# Nanobody mutants against a glycerophosphoryl diester phosphodiesterase

The target is glycerophosphoryl diester phosphodiesterase from Flavobacteriaceae.

Target sequence: MLKKQGLLALVVVSLLSCTQMQEDPIIIGHRGARGHVVENSLPSIKKAIDLGSDAIEIDVFKIADGSIIVFHDDTVDRLTQATGPIEAYTKETLDTLTLEGGVKIPTLEQVLDLIDAKVVLNVELKGAGTAKPVHEILQSYIDNKGWKIEDFIISSFRWDELQAIRELNPKMPIGILTSEDIDGAIAEGEKLSAVAIHPHFKSLNSQNVDLMHERNFKIYPWTVNDTQDIKAMKIFKVDGIITDYPDRVQ

Starting nanobody, numbered sequentially: QVQLQESGGGLVQPGGSLRLSCAASGFTLSSYNMHWVRQAPEKGLEWVSTIDMDGSTTYYKDSVKGRFTVSRDNAKNTLYLQMNSLKPEDAAQYYCARANPEELTSYYRGQGTQVTVSS

The two are predicted to dock like this:
Amino acid sequence: MLKKQGLLALVVVSLLSCTQMQEDPIIIGHRGARGHVVENSLPSIKKAIDLGSDAIEIDVFKIADGSIIVFHDDTVDRLTQATGPIEAYTKETLDTLTLEGGVKIPTLEQVLDLIDAKVVLNVELKGAGTAKPVHEILQSYIDNKGWKIEDFIISSFRWDELQAIRELNPKMPIGILTSEDIDGAIAEGEKLSAVAIHPHFKSLNSQNVDLMHERNFKIYPWTVNDTQDIKAMKIFKVDGIITDYPDRVQ
Amino acid sequence: QVQLQESGGGLVQPGGSLRLSCAASGFTLSSYNMHWVRQAPEKGLEWVSTIDMDGSTTYYKDSVKGRFTVSRDNAKNTLYLQMNSLKPEDAAQYYCARANPEELTSYYRGQGTQVTVSS
């Protein structure tokens, strides 16, 4: 057997390595395009899609009438003129509130209808008791509205909410949110058969990125807004970037 | 039973600093977002700051941004508000707060601590 096969294999490996090193991470719009339009709103989500996002991340709570609404904080105080816990509202009382620009707080269904299965949706579970009603809504859209299960990723810092999702659906894609506990997130991700780990971007180094990839996790750091940090995440070869500014990642 | 106890208020001159503390008991602080709110005489509650469960993300009302810093020590079940460059309009009763999801417009909060800013 000839030495030429070893030289050809080296050249092929080098070309494949260069191609793989140049693959861009997916763009994940944080609460839509929070850097451009008020977070977790239909206009922000539309803006993120228009800016070229491959996926949209939103936050959800179950509120007092059982509706699933799209909102980040456990109180309405920061984003509205009212005060108090989001979970104590009903859809009717939330409709009396407005976000910046006169925009309403949306339901999960309104977000699903807007996206219309055109991009991946990352749903972050924020409150208690969200897993079952969120899963029921997503399953209905899979069954009836042209969504596929791979169009969704469910994430949370509340790992027992993710355990509840896994008990309901053995195939639902799960992302493990953590700030700095990469080893714990790997262990939980293996336990739950998660597809991704969503770490704070400053927790990443070459060693833990390699470890997460060796364990077959995708890596979706948050919240990466500065262009130098975006460049650093590309150098690490993360699989996606959760950002308030989808236009900066391109 | 959820309990919150604020301390560290007092009288300070304009431009001065105070550090407020909030001792939490009856719940695990690291499982909740926490808020600072304030109330001036004859005014409603005003949101000041929010900090996420792990302390990685903080939010501030525009009028205090750059002057106030919220932080938490989850191991000590304690929340802090460092207030620098205090102005007369910052004078209020300050409360740390956790959402109470069982009642509309309700917080778990303590008795508050008074911040007075005068020359």

All structures here are modelled, and the changes in binding are estimates that no experiment has tested.

## Mutant 1

Problem: Binder S106, in CDR3, grazes target G84 and P85. What does S106N do?

Solution: Computed binding goes down from the starting design. No reliable pose emerges; the larger asparagine may crowd this target loop.

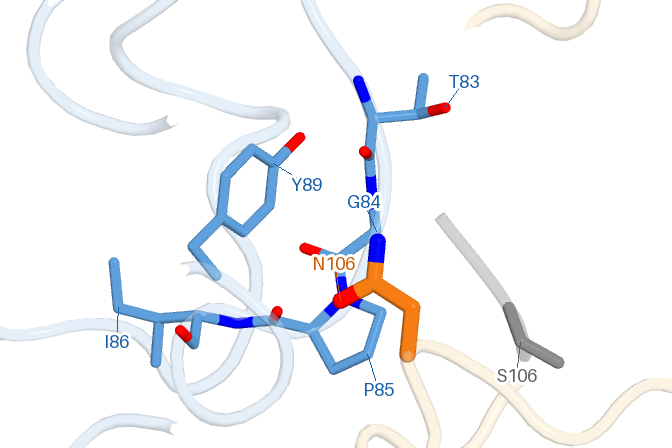
S106N on the earlier pose, old side chain gray and new orange, with target G84, P85 and neighbours blue. These views use one predicted model apiece and draw its polar contacts as dashes; only those that persist from model to model count as bonds in the text.

## Mutant 2

Problem: In CDR1, binder N33 brushes target D74, while binder H35 hydrogen-bonds to D74 and packs against target T75. How do N33H and H35Y fare together?

Solution: The pair is predicted to impair binding. The model cannot place this mutant confidently. Bulkier side chains may disturb the bond to D74, but either swap could be responsible.

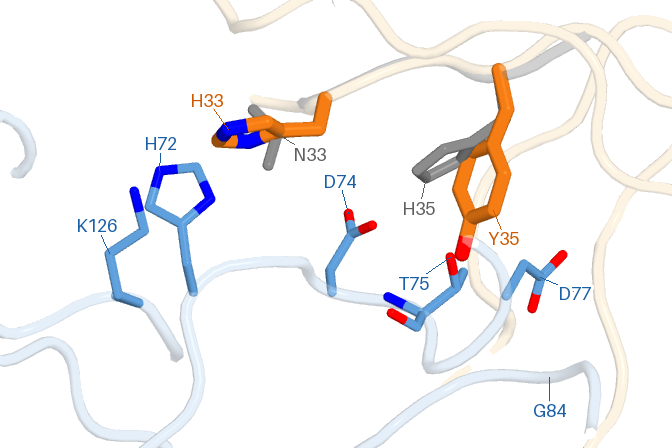
N33H and H35Y on the earlier pose, near target D74 and T75.

## Mutant 3

Problem: Binder Y59, in CDR2, hydrogen-bonds to target R31 and lies against R78. What follows from Y59F?

Solution: The mutant is predicted to bind more weakly, so the start remains the best design so far. Its pose is uncertain, plausibly because phenylalanine lacks the hydroxyl for bonding to R31.

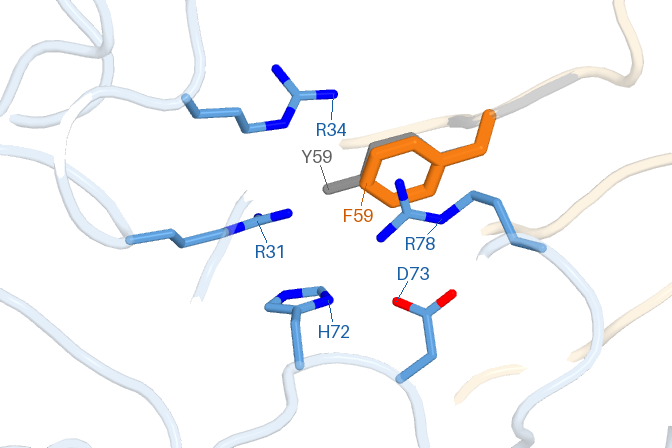
Y59F on the earlier pose, near target R31 and R78.

## Mutant 4

Problem: Binder P101, in CDR3, rests against target E87. What happens with P101E?

Solution: Binding becomes less likely, by the model, and no dependable pose appears. Glutamate may repel E87, or the loop may miss proline's stiffness.

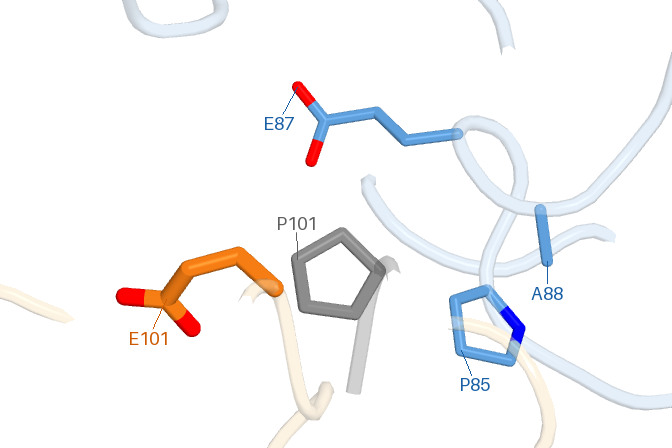
P101E with target P85, E87 and A88.

## Mutant 5

Problem: Binder M53, in CDR2, has no consistent target contact. How does M53F compare?

Solution: The modelled interface improves, making this the best design so far. F53 meets target F157, and packing between the two aromatic rings probably explains the gain.

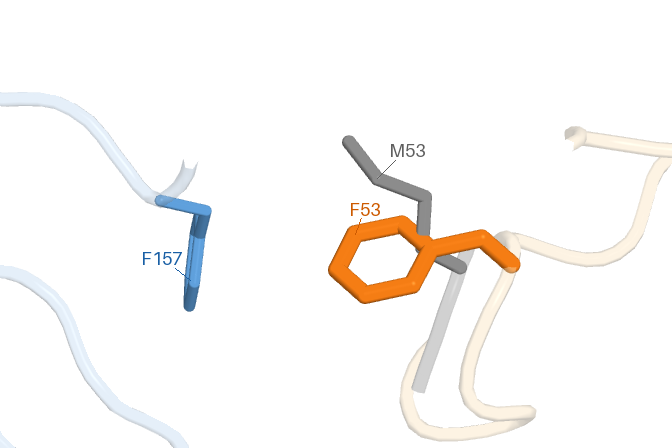
M53F with target F157.

## Mutant 6

Problem: Binder S56, also in CDR2, only skims target S179. What does adding S56F do?

Solution: Computed binding goes up sharply, and S56F is carried forward with M53F. The ring lies across target S179, E180 and H200, probably covering surface that serine cannot reach. Nearby, binder D54 gains contact with target W222, and its hydrogen bond to S179 becomes a backbone one.

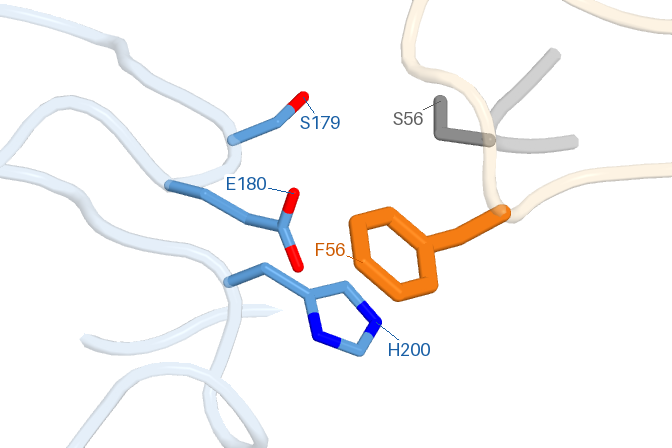
S56F with target S179, E180 and H200.

## Mutant 7

Problem: Binder D52 (CDR2) grazes target H72, and binder Y107 (CDR3) contacts target T75 and hydrogen-bonds to D77. What comes of D52N with Y107L?

Solution: This mutant is predicted to bind more weakly than the best design so far. It sits differently, with N52 brushing target D74 and R158, and L107 against target A88. The swaps may unsettle the earlier orientation, though their effects cannot be separated.

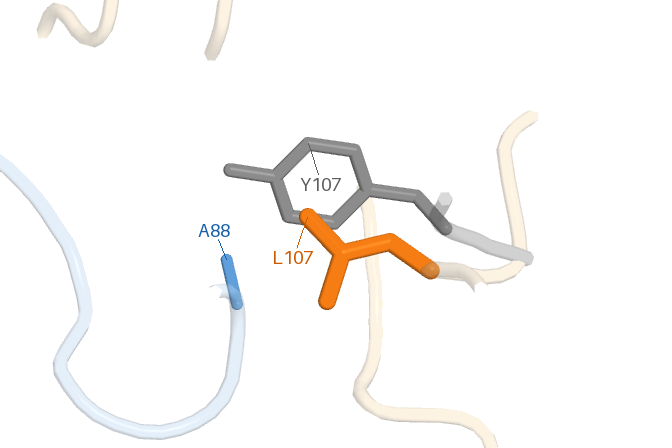
Y107L with target A88, the old binder overlaid on the new pose.

## Mutant 8

Problem: In CDR3, binder A99 sits against target D74 and P85, and binder N100 brushes P85. What do A99L and N100Y do?

Solution: The modelled interface deteriorates. L99 adds target T75 to its contacts and binder N33 gains a hydrogen bond to D74, but Y100 finds no steady partner and binder P101 leaves target E87. These mixed changes do not clearly explain the decline.

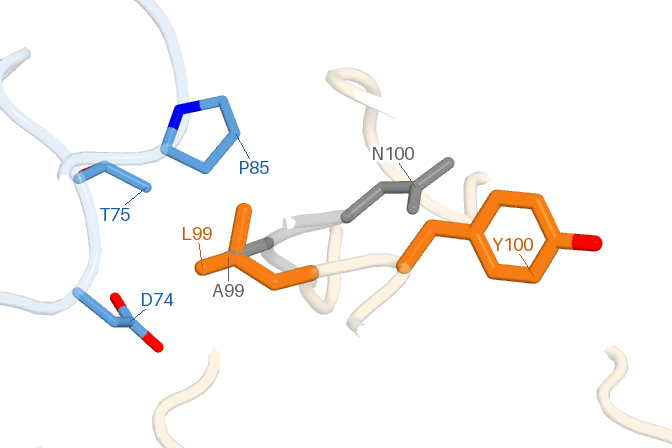
A99L and N100Y with target D74, T75 and P85.

## Mutant 9

Problem: Binder Y59 hydrogen-bonds to target R31 and leans on R78. How does Y59Q fare?

Solution: It is predicted to bind much more weakly. Q59 keeps the R78 contact but bonds to target R34 instead of R31, and binder A99 loses target P85. A hydrogen bond to another arginine apparently cannot replace tyrosine's ring and reach.

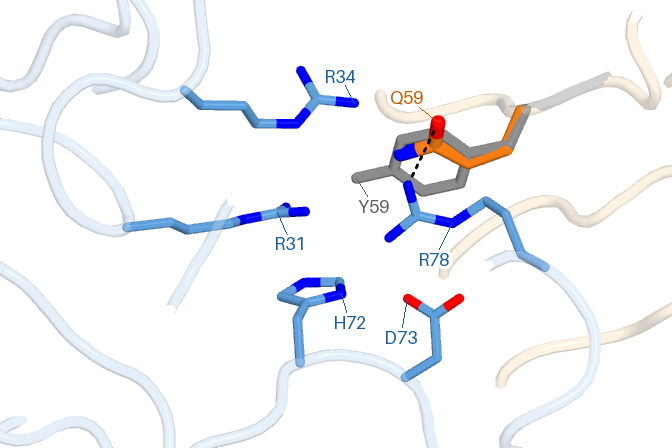
Y59Q with target R31, R34 and R78.

## Mutant 10

Problem: Binder Y107 touches target T75 and hydrogen-bonds to D77. What is the effect of Y107N?

Solution: Computed binding is about the same, and Y107 stays. N107 trades both contacts for packing against target G84, which suggests that tyrosine is not essential here.

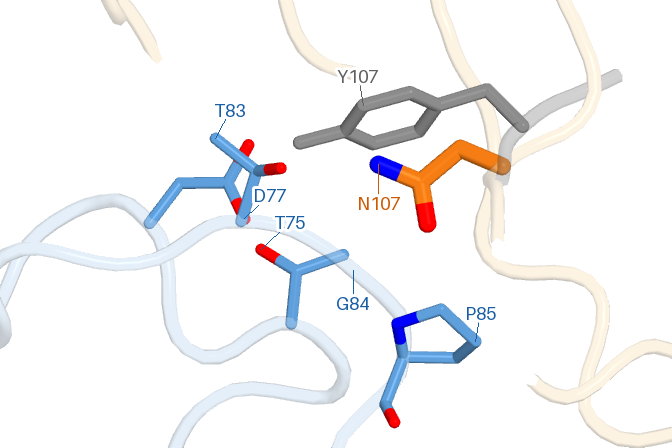
Y107N with target T75, D77 and G84.

## Mutant 11

Problem: Binder Y59 engages target R31 and R78, while binder L104, in CDR3, rests on target A88. What about Y59L with L104F?

Solution: Together they are predicted to impair binding severely. L59 retains only R78, and F104 moves to target Y89. Binder D54 loses target W222 and changes its bond to S179, and binder A99 loses target D74. The missing R31 bond is a likely cause, given the other Y59 swaps, though L104F may contribute.

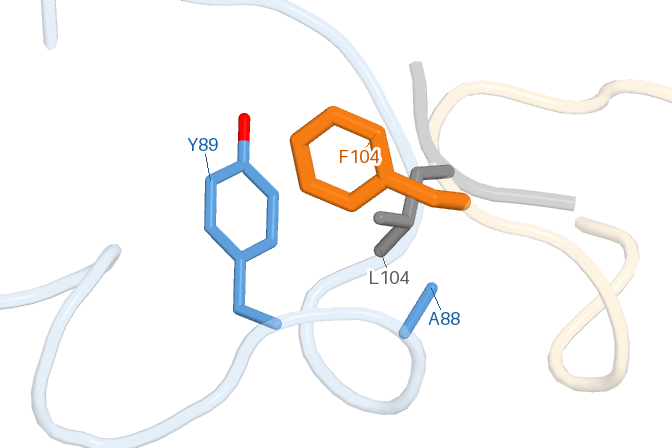
L104F with target A88 and Y89.

## Mutant 12

Problem: Binder F53 contacts target F157, and binder F56 covers target S179, E180 and H200. What results from F53G and F56G?

Solution: The mutant is less likely to bind, by the model. Neither glycine holds a target contact. Binder D54 shifts from target W222 to F157, and binder G55 takes over the backbone bond to S179, probably too little to offset two lost rings.

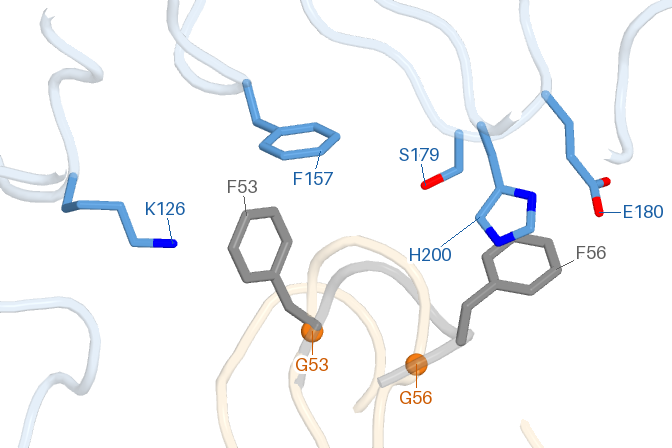
F53G and F56G with target F157, S179, E180 and H200.

## Mutant 13

Problem: Binder D54, in CDR2, touches target W222 and makes a backbone hydrogen bond with S179. What does D54S change?

Solution: Computed binding goes down steeply. S54 has no stable contact, and binder F56, A99 and P101 lose target H200, P85 and E87, respectively. Such widespread losses suggest that aspartate helps seat CDR2 and, through it, the whole nanobody.

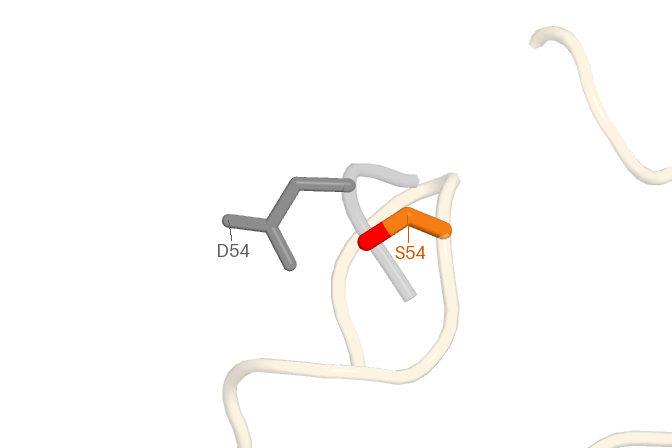
D54S, the old binder overlaid on the new pose, with no target residue near enough to draw.

## Mutant 14

Problem: Binder D52 lightly touches target H72, and binder F56 spans target S179, E180 and H200. How do D52L and F56H perform?

Solution: The modelled interface deteriorates. L52 packs against H72, and H56 keeps H200 and hydrogen-bonds to E180, but binder A99 and Y107 lose their packing with target P85 and T75, respectively. The new contacts may come at the expense of CDR3's fit; neither swap is isolated.

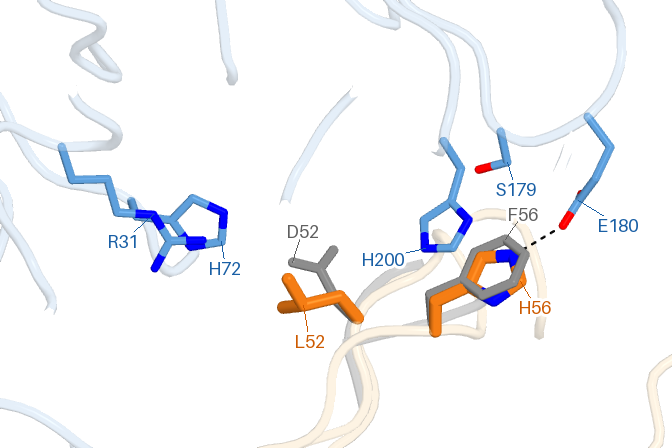
D52L and F56H with target H72, E180 and H200.

## Mutant 15

Problem: Binder D52 makes only glancing contact with target H72. What does D52P do?

Solution: The mutant is far less likely to bind, by the model, and has no trustworthy pose. Proline restricts the backbone and removes its amide hydrogen, which may distort CDR2.

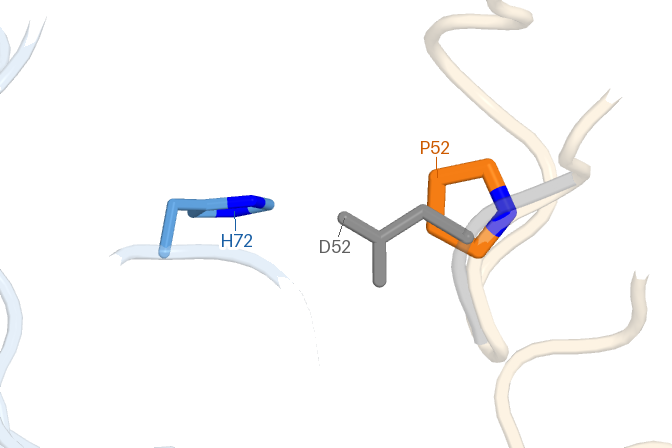
D52P on the earlier pose, near target H72.

## Mutant 16

Problem: In the best design so far, binder N33 packs against target D74, and binder S106 skims target P85. What happens with N33S and S106G?

Solution: The mutant is predicted to bind more tightly, and both swaps are kept. S33 only brushes D74, G106 still skims P85, and binder P101 loses target E87. The contacts do not explain the gain, and neither swap can be credited alone.

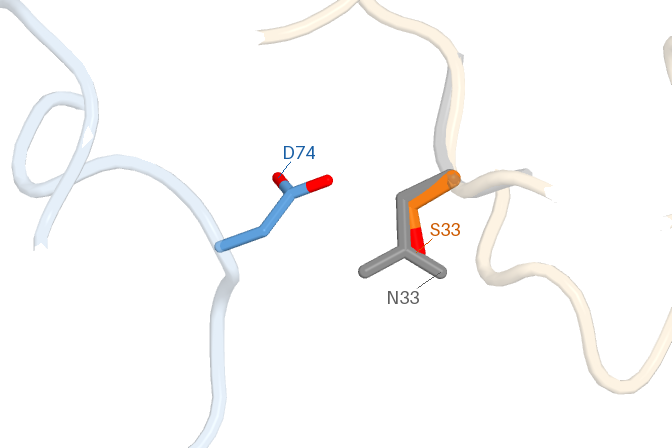
N33S with target D74.

## Mutant 17

Problem: Binder L104 now lies against target A88 and Y89. How does L104Y compare?

Solution: Predicted binding is essentially unchanged, so leucine stays. Y104 contacts only Y89, where aromatic packing may make up for losing A88.

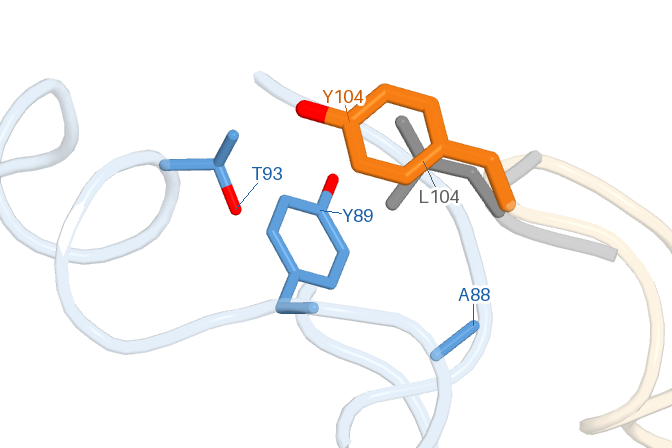
L104Y with target A88, Y89 and T93.

## What the predictions favor

The best design overall carries N33S, M53F, S56F and S106G. Its interface is modelled confidently, and it is predicted to bind much more tightly than the start.

Final sequence: QVQLQESGGGLVQPGGSLRLSCAASGFTLSSYSMHWVRQAPEKGLEWVSTIDFDGFTTYYKDSVKGRFTVSRDNAKNTLYLQMNSLKPEDAAQYYCARANPEELTGYYRGQGTQVTVSS

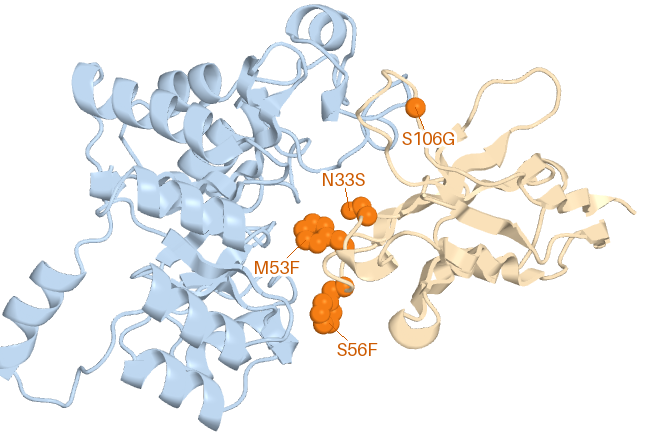
The final complex, target pale blue and binder pale orange, with side chains that differ from the start as orange spheres.

The predictions favor a binder anchored through CDR2: phenylalanine at 53 against target F157, phenylalanine at 56 across target S179, E180 and H200, aspartate at 54 beside target S179 and W222, and tyrosine at 59 reaching target R31 and R78.

Binder H35, framework W47 and A99 support this along target D74, T75, D77 and R78. Small side chains are favored at binder 33 and 106, at least as a pair, while 104 tolerates tyrosine and 107 asparagine.

In the binder, the models argue against replacing Y59 or D54, stripping both CDR2 phenylalanines to glycine, placing proline at 52 or glutamate at 101, and enlarging the pairs at 33 and 35 or 99 and 100.